Interviewer: How does a binder grip a site where aromatic rings lie among charged side chains and exposed backbone? That is the problem posed by this KTSC domain-containing protein from Aliarcobacter.

The target sequence is MEMIPVSSSAISHIGYDKNTKQMKITFKGSGTYDYCNVPESVFEAFKNASSIGTHYSKYIKDKYNCF

The starting nanobody is QVQLVETGGGLVQPGGSLRLSCTASGFTFSDNSMNWVRQAPGKGLEWLSGINSDGDNAYYADSVKGRFTISRDNAKNTLYLQMNSLQPDDTAVYFCAKVTEHYDDDTGRITREYYWGQGTQVTVSS

Designer: It has to cover the rings while giving buried polar groups new partners to replace water. All the structures and binding effects here are computer predictions, with no laboratory measurement behind them. Numbering runs sequentially along each chain, not by an antibody scheme.

Interviewer: The first mutant has leucine in place of Asp105, a CDR3 residue that grazes the target's Ser9, Ala10 and Gly53. What happens?

Designer: It ranks lower, so the starting design remains the incumbent, our best so far. Leucine rests against the target's Gly53 and its backbone hydrogen-bonds to Ser9, gains that leave the result unexplained.

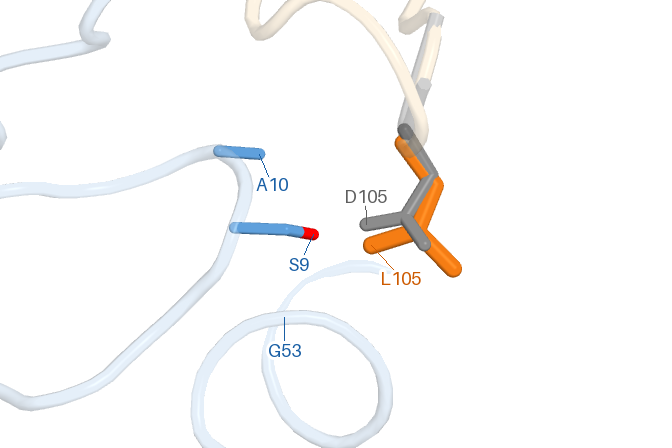
Leucine in place of Asp105 near target Ser9, Ala10 and Gly53, with the old side chain gray, the new one orange and target residues blue. Here and below, any dashes link polar atoms that lie close in one sampled model; the text goes by what most predictions agree on, which may be fewer bonds.

Interviewer: In CDR1, Asn32 brushes the target's Asp62. What about histidine in its place?

Designer: The ranking is about the same, and the incumbent stays. Histidine lies against Asp62 and hydrogen-bonds to it, but the binder's Ser33 loses its bond to the backbone of target Asn65, perhaps offsetting the gain.

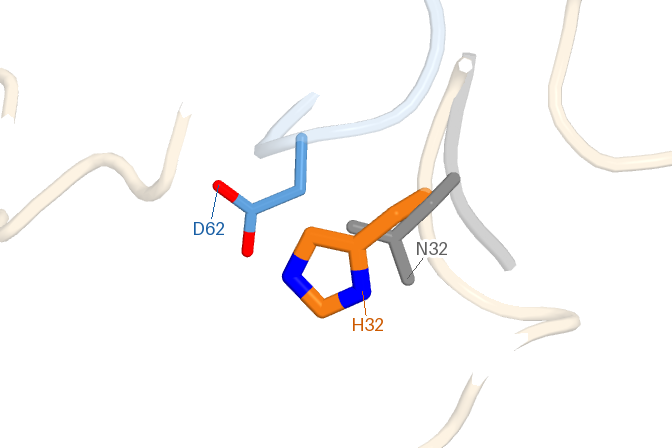
Histidine in place of Asn32, beside target Asp62.

Interviewer: And arginine in place of Ser33? This CDR1 serine pairs backbones with the target's Asp62, touches Lys63 and bonds to the Asn65 backbone.

Designer: That is predicted to bind better and becomes the incumbent. Arginine keeps those contacts, leans on the target's Tyr64 and adds hydrogen bonds to the backbone of Cys36, Asn37, Lys63 and Tyr64. A long, positive side chain probably suits this cluster of carbonyl oxygens.

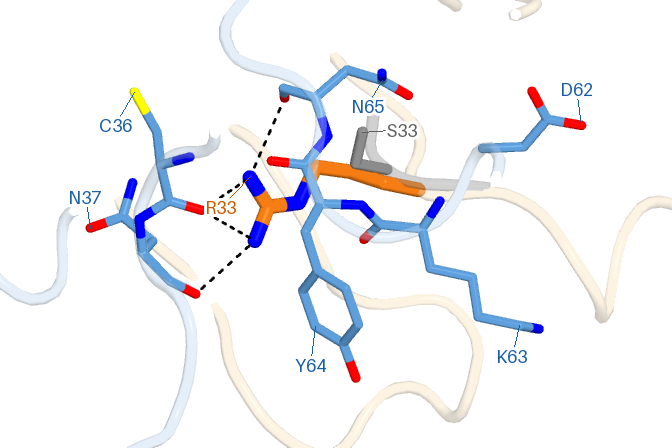
Arginine in place of Ser33, with target Cys36, Asn37 and Asp62 through Asn65.

Interviewer: In CDR3, Glu101 hydrogen-bonds to the target's Tyr35, Tyr56 and Asn65, but sits near the like charge of Asp62. How does asparagine fare in its place?

Designer: It ranks far worse. Asparagine bonds to the target's Asp62 and Asn65 but loses both tyrosines. The shorter reach seems to cost more than removing the repulsion returns.

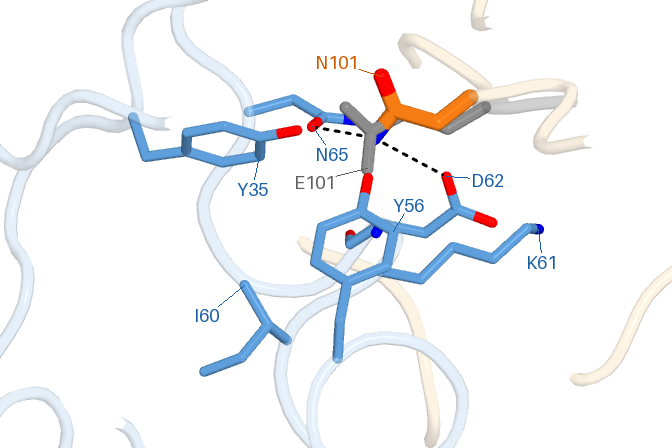
Asparagine in place of Glu101, with target Tyr35, Tyr56, Asp62 and Asn65.

Interviewer: Take tryptophan in place of Arg33, with its bonds to the target backbone, together with tyrosine in place of Asp106, a CDR3 residue just within reach of target Ser9.

Designer: The pair is computed to be unfavorable. Tryptophan touches the target's Lys63 and Tyr64 without arginine's hydrogen bonds, and the binder's Asp31 loses its salt bridge to Lys63. The tyrosine remains peripheral. I suspect the tryptophan, though neither mutation is isolated.

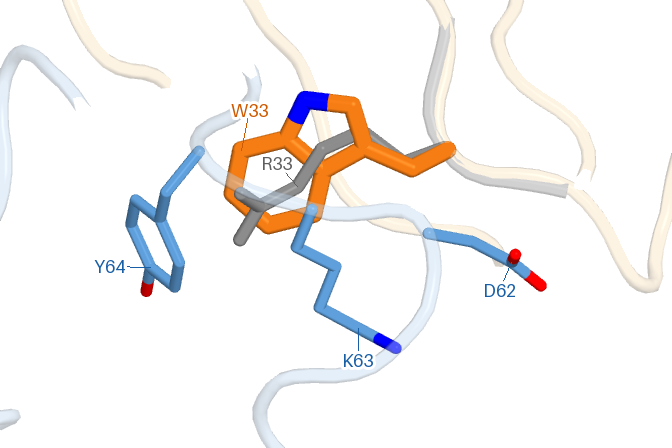
Tryptophan in place of Arg33 near target Asp62, Lys63 and Tyr64, with the old binder laid onto the new pose.

Interviewer: What about lysine in place of Arg33, facing that same stretch of backbone?

Designer: It ranks about level, so arginine stays. Lysine still lies along the target's Lys63 and Tyr64 and keeps the bonds to Asp62 and Asn65, while lacking the others. Length and positive charge may therefore matter more than arginine's full network.

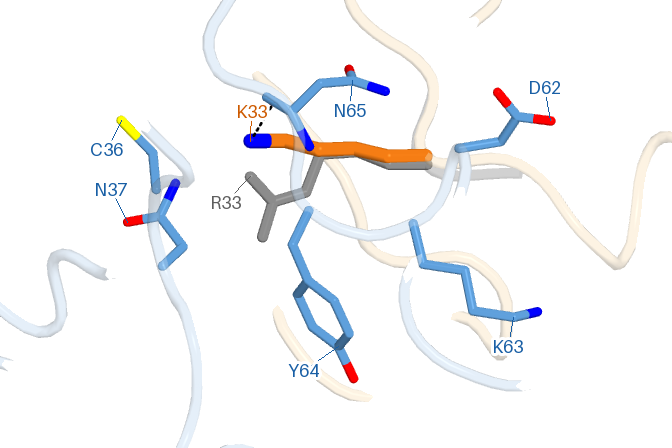
Lysine in place of Arg33, with target Cys36, Asn37 and Asp62 through Asn65.

Interviewer: Another mutant has phenylalanine in place of Tyr59, which bonds from CDR2 to the backbone of target Asn37, and leucine in place of Glu101, the partner of target Tyr35, Tyr56 and Asn65.

Designer: It is predicted to bind worse. Phenylalanine still touches Asn37 and leucine touches Tyr35, but both positions lose their hydrogen bonds. Nonpolar contact appears an inadequate substitute, although I cannot divide the cost between them.

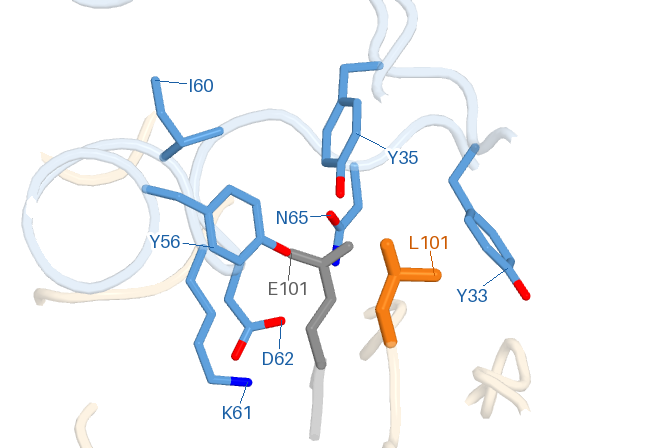
Leucine in place of Glu101, with target Tyr35, Tyr56, Asp62 and Asn65.

Interviewer: Thr100, in CDR3, only skims the target's Asp62. What does isoleucine do in its place?

Designer: The mutant ranks lower. Isoleucine makes just as little contact, while the neighboring Glu101 loses its packing against target Tyr35 and its bond to the Asp62 backbone. The effect may be indirect, through the shape of the loop.

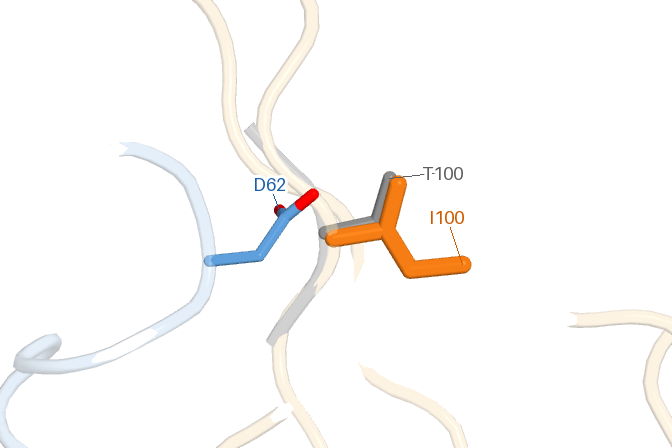
Isoleucine in place of Thr100, beside target Asp62.

Interviewer: And aspartate in place of Tyr103, the CDR3 ring that nestles against the target's Ala10, Phe27 and Tyr56?

Designer: That is computed to be strongly unfavorable. Aspartate forms a salt bridge with the target's Lys61 but gives up the ring's contacts. A charge pair apparently cannot make up for uncovering this hydrophobic patch.

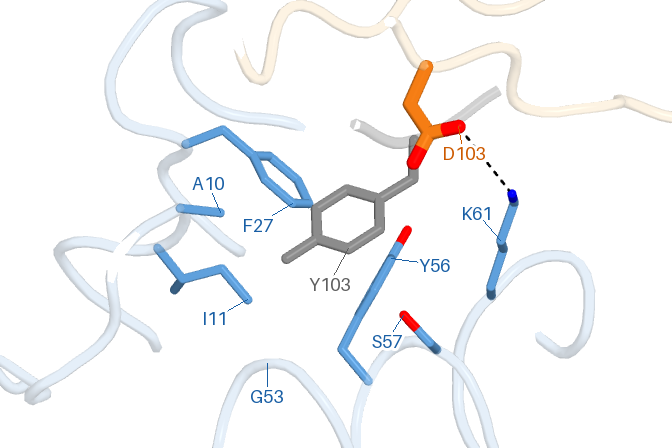
Aspartate in place of Tyr103, with target Ala10, Phe27, Tyr56 and Lys61.

Interviewer: Further along CDR3, Gly108 pairs backbones with the target's Gly29 and Ser30. Suppose tyrosine takes its place.

Designer: It ranks far lower. The Gly29 bond survives, the Ser30 bond goes, and the binder's Trp47 loses contact with target Phe67. Glycine may allow a turn or close approach that a bulky residue resists.

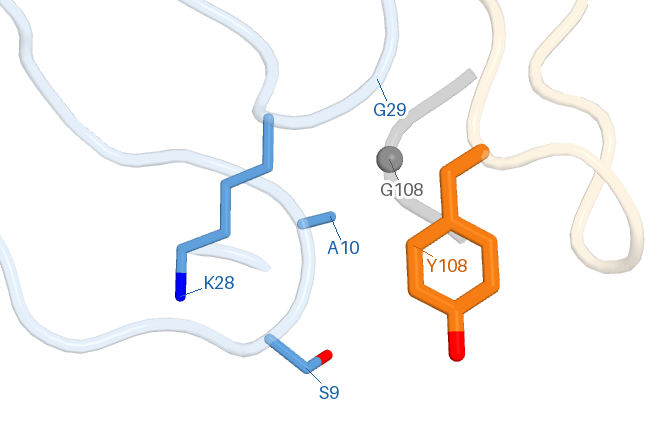
Tyrosine in place of Gly108, with target Ser9, Ala10, Lys28 and Gly29.

Interviewer: What of glycine in place of Arg33, which lies along target Lys63 and Tyr64, plus threonine in place of Asp105, whose backbone now bonds to target Ser9?

Designer: This mutant ranks worse. Threonine keeps the Ser9 bond, whereas glycine retains only the backbone pairing with target Asp62. Losing arginine's side chain is a plausible cause, but threonine may contribute, since leucine there is also computed to be unfavorable.

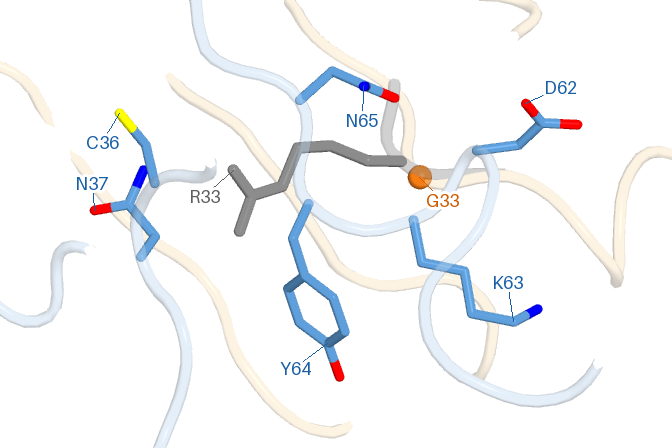
Glycine in place of Arg33, with target Cys36, Asn37 and Asp62 through Asn65.

Interviewer: Consider proline in place of Glu101. Besides its side-chain contacts, the glutamate uses its backbone to bond to the target's Lys61 and Asp62.

Designer: It is predicted to bind far worse. No reliable arrangement of the complex emerges, so I cannot describe new contacts. Proline removes both the carboxylate and the backbone amide hydrogen, and it could also distort the loop.

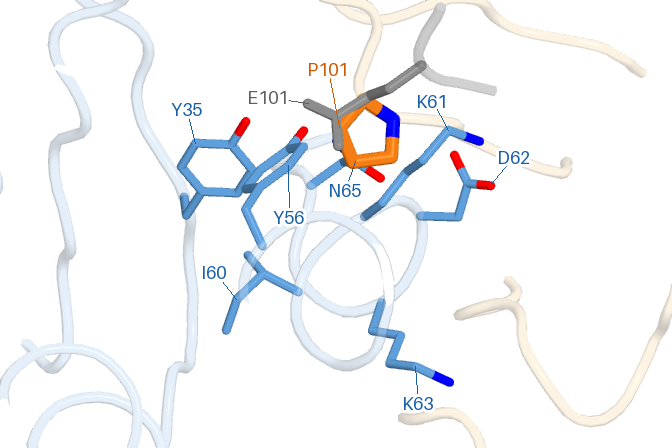
Proline in place of Glu101, laid onto the earlier design's pose near target Tyr35, Tyr56, Lys61 and Asp62.

Interviewer: How about leucine in place of Ile110? This CDR3 residue sits against the target's Phe27 and Tyr33, with backbone bonds to Ser30 and Tyr33.

Designer: It ranks higher and is the new incumbent, carrying Arg33 along. Leucine preserves those contacts and also reaches the target's Tyr56, so branching further from the backbone may fit the aromatic cluster better. The binder's Glu101 loses its hydrogen bonds to target Tyr35 and Asn65, which suggests those are dispensable.

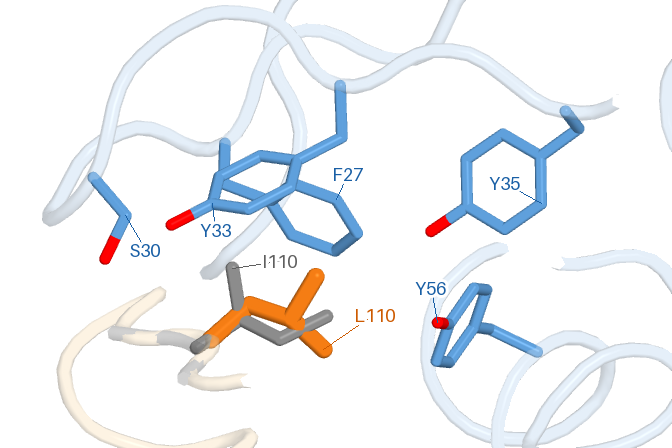
Leucine in place of Ile110, with target Phe27, Ser30, Tyr33 and Tyr56.

Interviewer: Next is tryptophan in place of Tyr114, a CDR3 residue touching the target's Phe67.

Designer: It is computed to be roughly neutral, and tyrosine stays. Tryptophan meets the same Phe67, and the binder's Val99 gains a backbone bond to target Asn65. The larger ring seems to offer little extra.

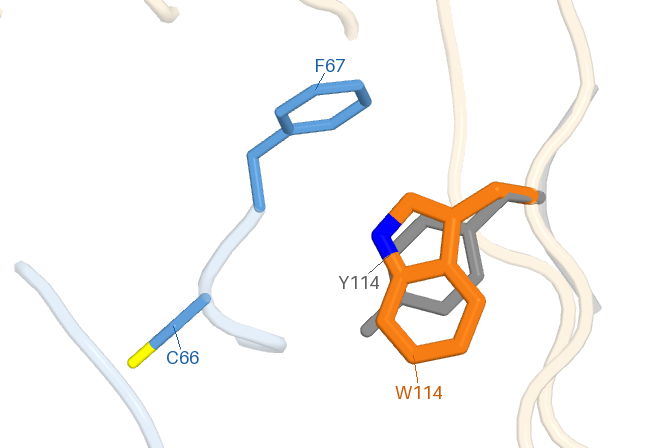
Tryptophan in place of Tyr114, with target Cys66 and Phe67.

Interviewer: What happens with glutamate in place of Arg33, among the target's backbone carbonyls, and asparagine in place of Tyr103, over target Ala10, Phe27 and Tyr56?

Designer: The mutant ranks far worse, and its placement on the target is too uncertain to read contacts from. Negative charge near carbonyls and a small polar group on a hydrophobic patch could each be responsible.

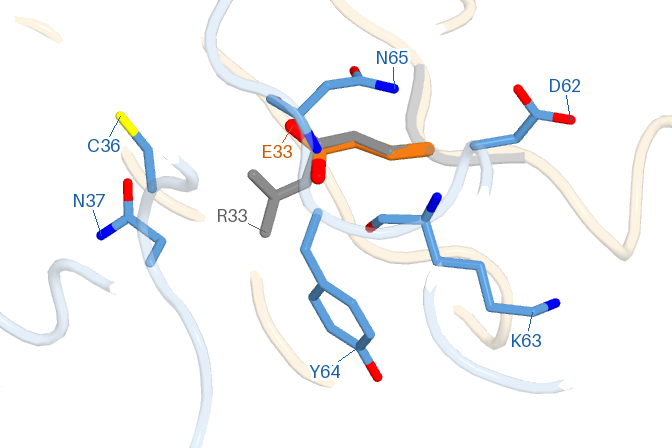
Glutamate in place of Arg33, laid onto the earlier design's pose near target Cys36, Asn37 and Asp62 through Asn65.

Interviewer: Now take phenylalanine in place of Tyr103, on that same patch, with isoleucine in place of Val99, a CDR3 residue against the target's Asn65 and Phe67.

Designer: Together they are computed to be favorable, and both join the incumbent. Isoleucine keeps valine's partners, while phenylalanine keeps tyrosine's and adds target Gly53. A snugger nonpolar fit is the likely reason, but neither mutation can take the credit alone.

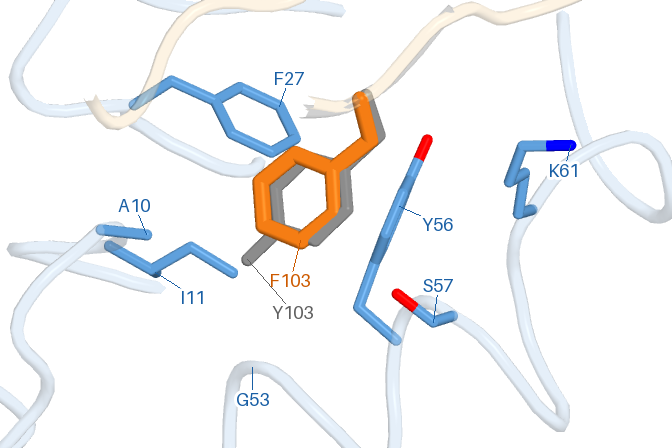
Phenylalanine in place of Tyr103, with target Ala10, Phe27, Gly53 and Tyr56.

Interviewer: And phenylalanine in place of the new Ile99, which touches target Asn65 and Phe67?

Designer: It ranks far lower, so isoleucine stays. The ring adds contact with the target's Cys66, but the binder's Trp116 loses Phe67 and Arg33 loses some bonds to the target backbone. The extra bulk probably crowds an already filled space.

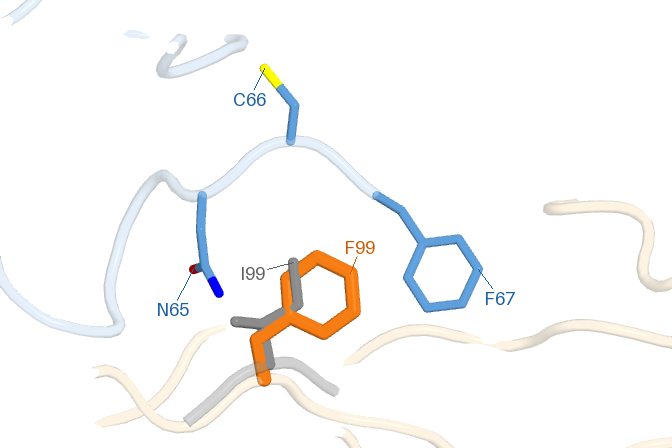
Phenylalanine in place of Ile99, with target Asn65, Cys66 and Phe67.

Interviewer: Which design comes out best overall?

Designer: The one with arginine in place of Ser33, isoleucine in place of Val99, phenylalanine in place of Tyr103 and leucine in place of Ile110. It is predicted to bind far better than the start, and its interface is modelled with confidence.

Its sequence is QVQLVETGGGLVQPGGSLRLSCTASGFTFSDNRMNWVRQAPGKGLEWLSGINSDGDNAYYADSVKGRFTISRDNAKNTLYLQMNSLQPDDTAVYFCAKITEHFDDDTGRLTREYYWGQGTQVTVSS

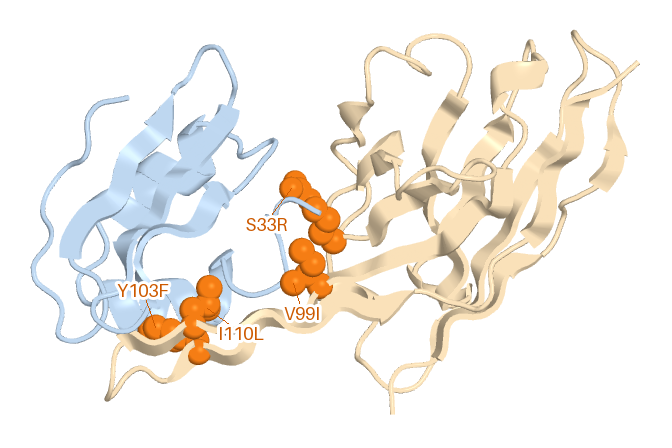
The whole final complex, with the target pale blue, the binder pale orange and side chains that differ from the start as orange spheres.

Interviewer: So what does this target want from a binder?

Designer: The predictions favor well-fitted nonpolar cover for its aromatic regions. Around the target's Phe27 and Tyr56, that means an aromatic ring at binder position 103 and leucine at 110. Around the target's Phe67, it means a branched aliphatic residue at 99, alongside the binder's Tyr114 and framework Val37, Trp47 and Trp116.

For the polar surface, they favor a long, positive side chain at binder position 33 and glutamate at 101, reaching target Tyr56, with Asp31 retained opposite target Lys63. They also favor keeping the binder's Thr100, Asp105 and Gly108, even though these offer little or no side-chain contact. They weigh against shortening or stiffening residue 101, putting a negative charge at 103, and placing large rings at 99 or 108.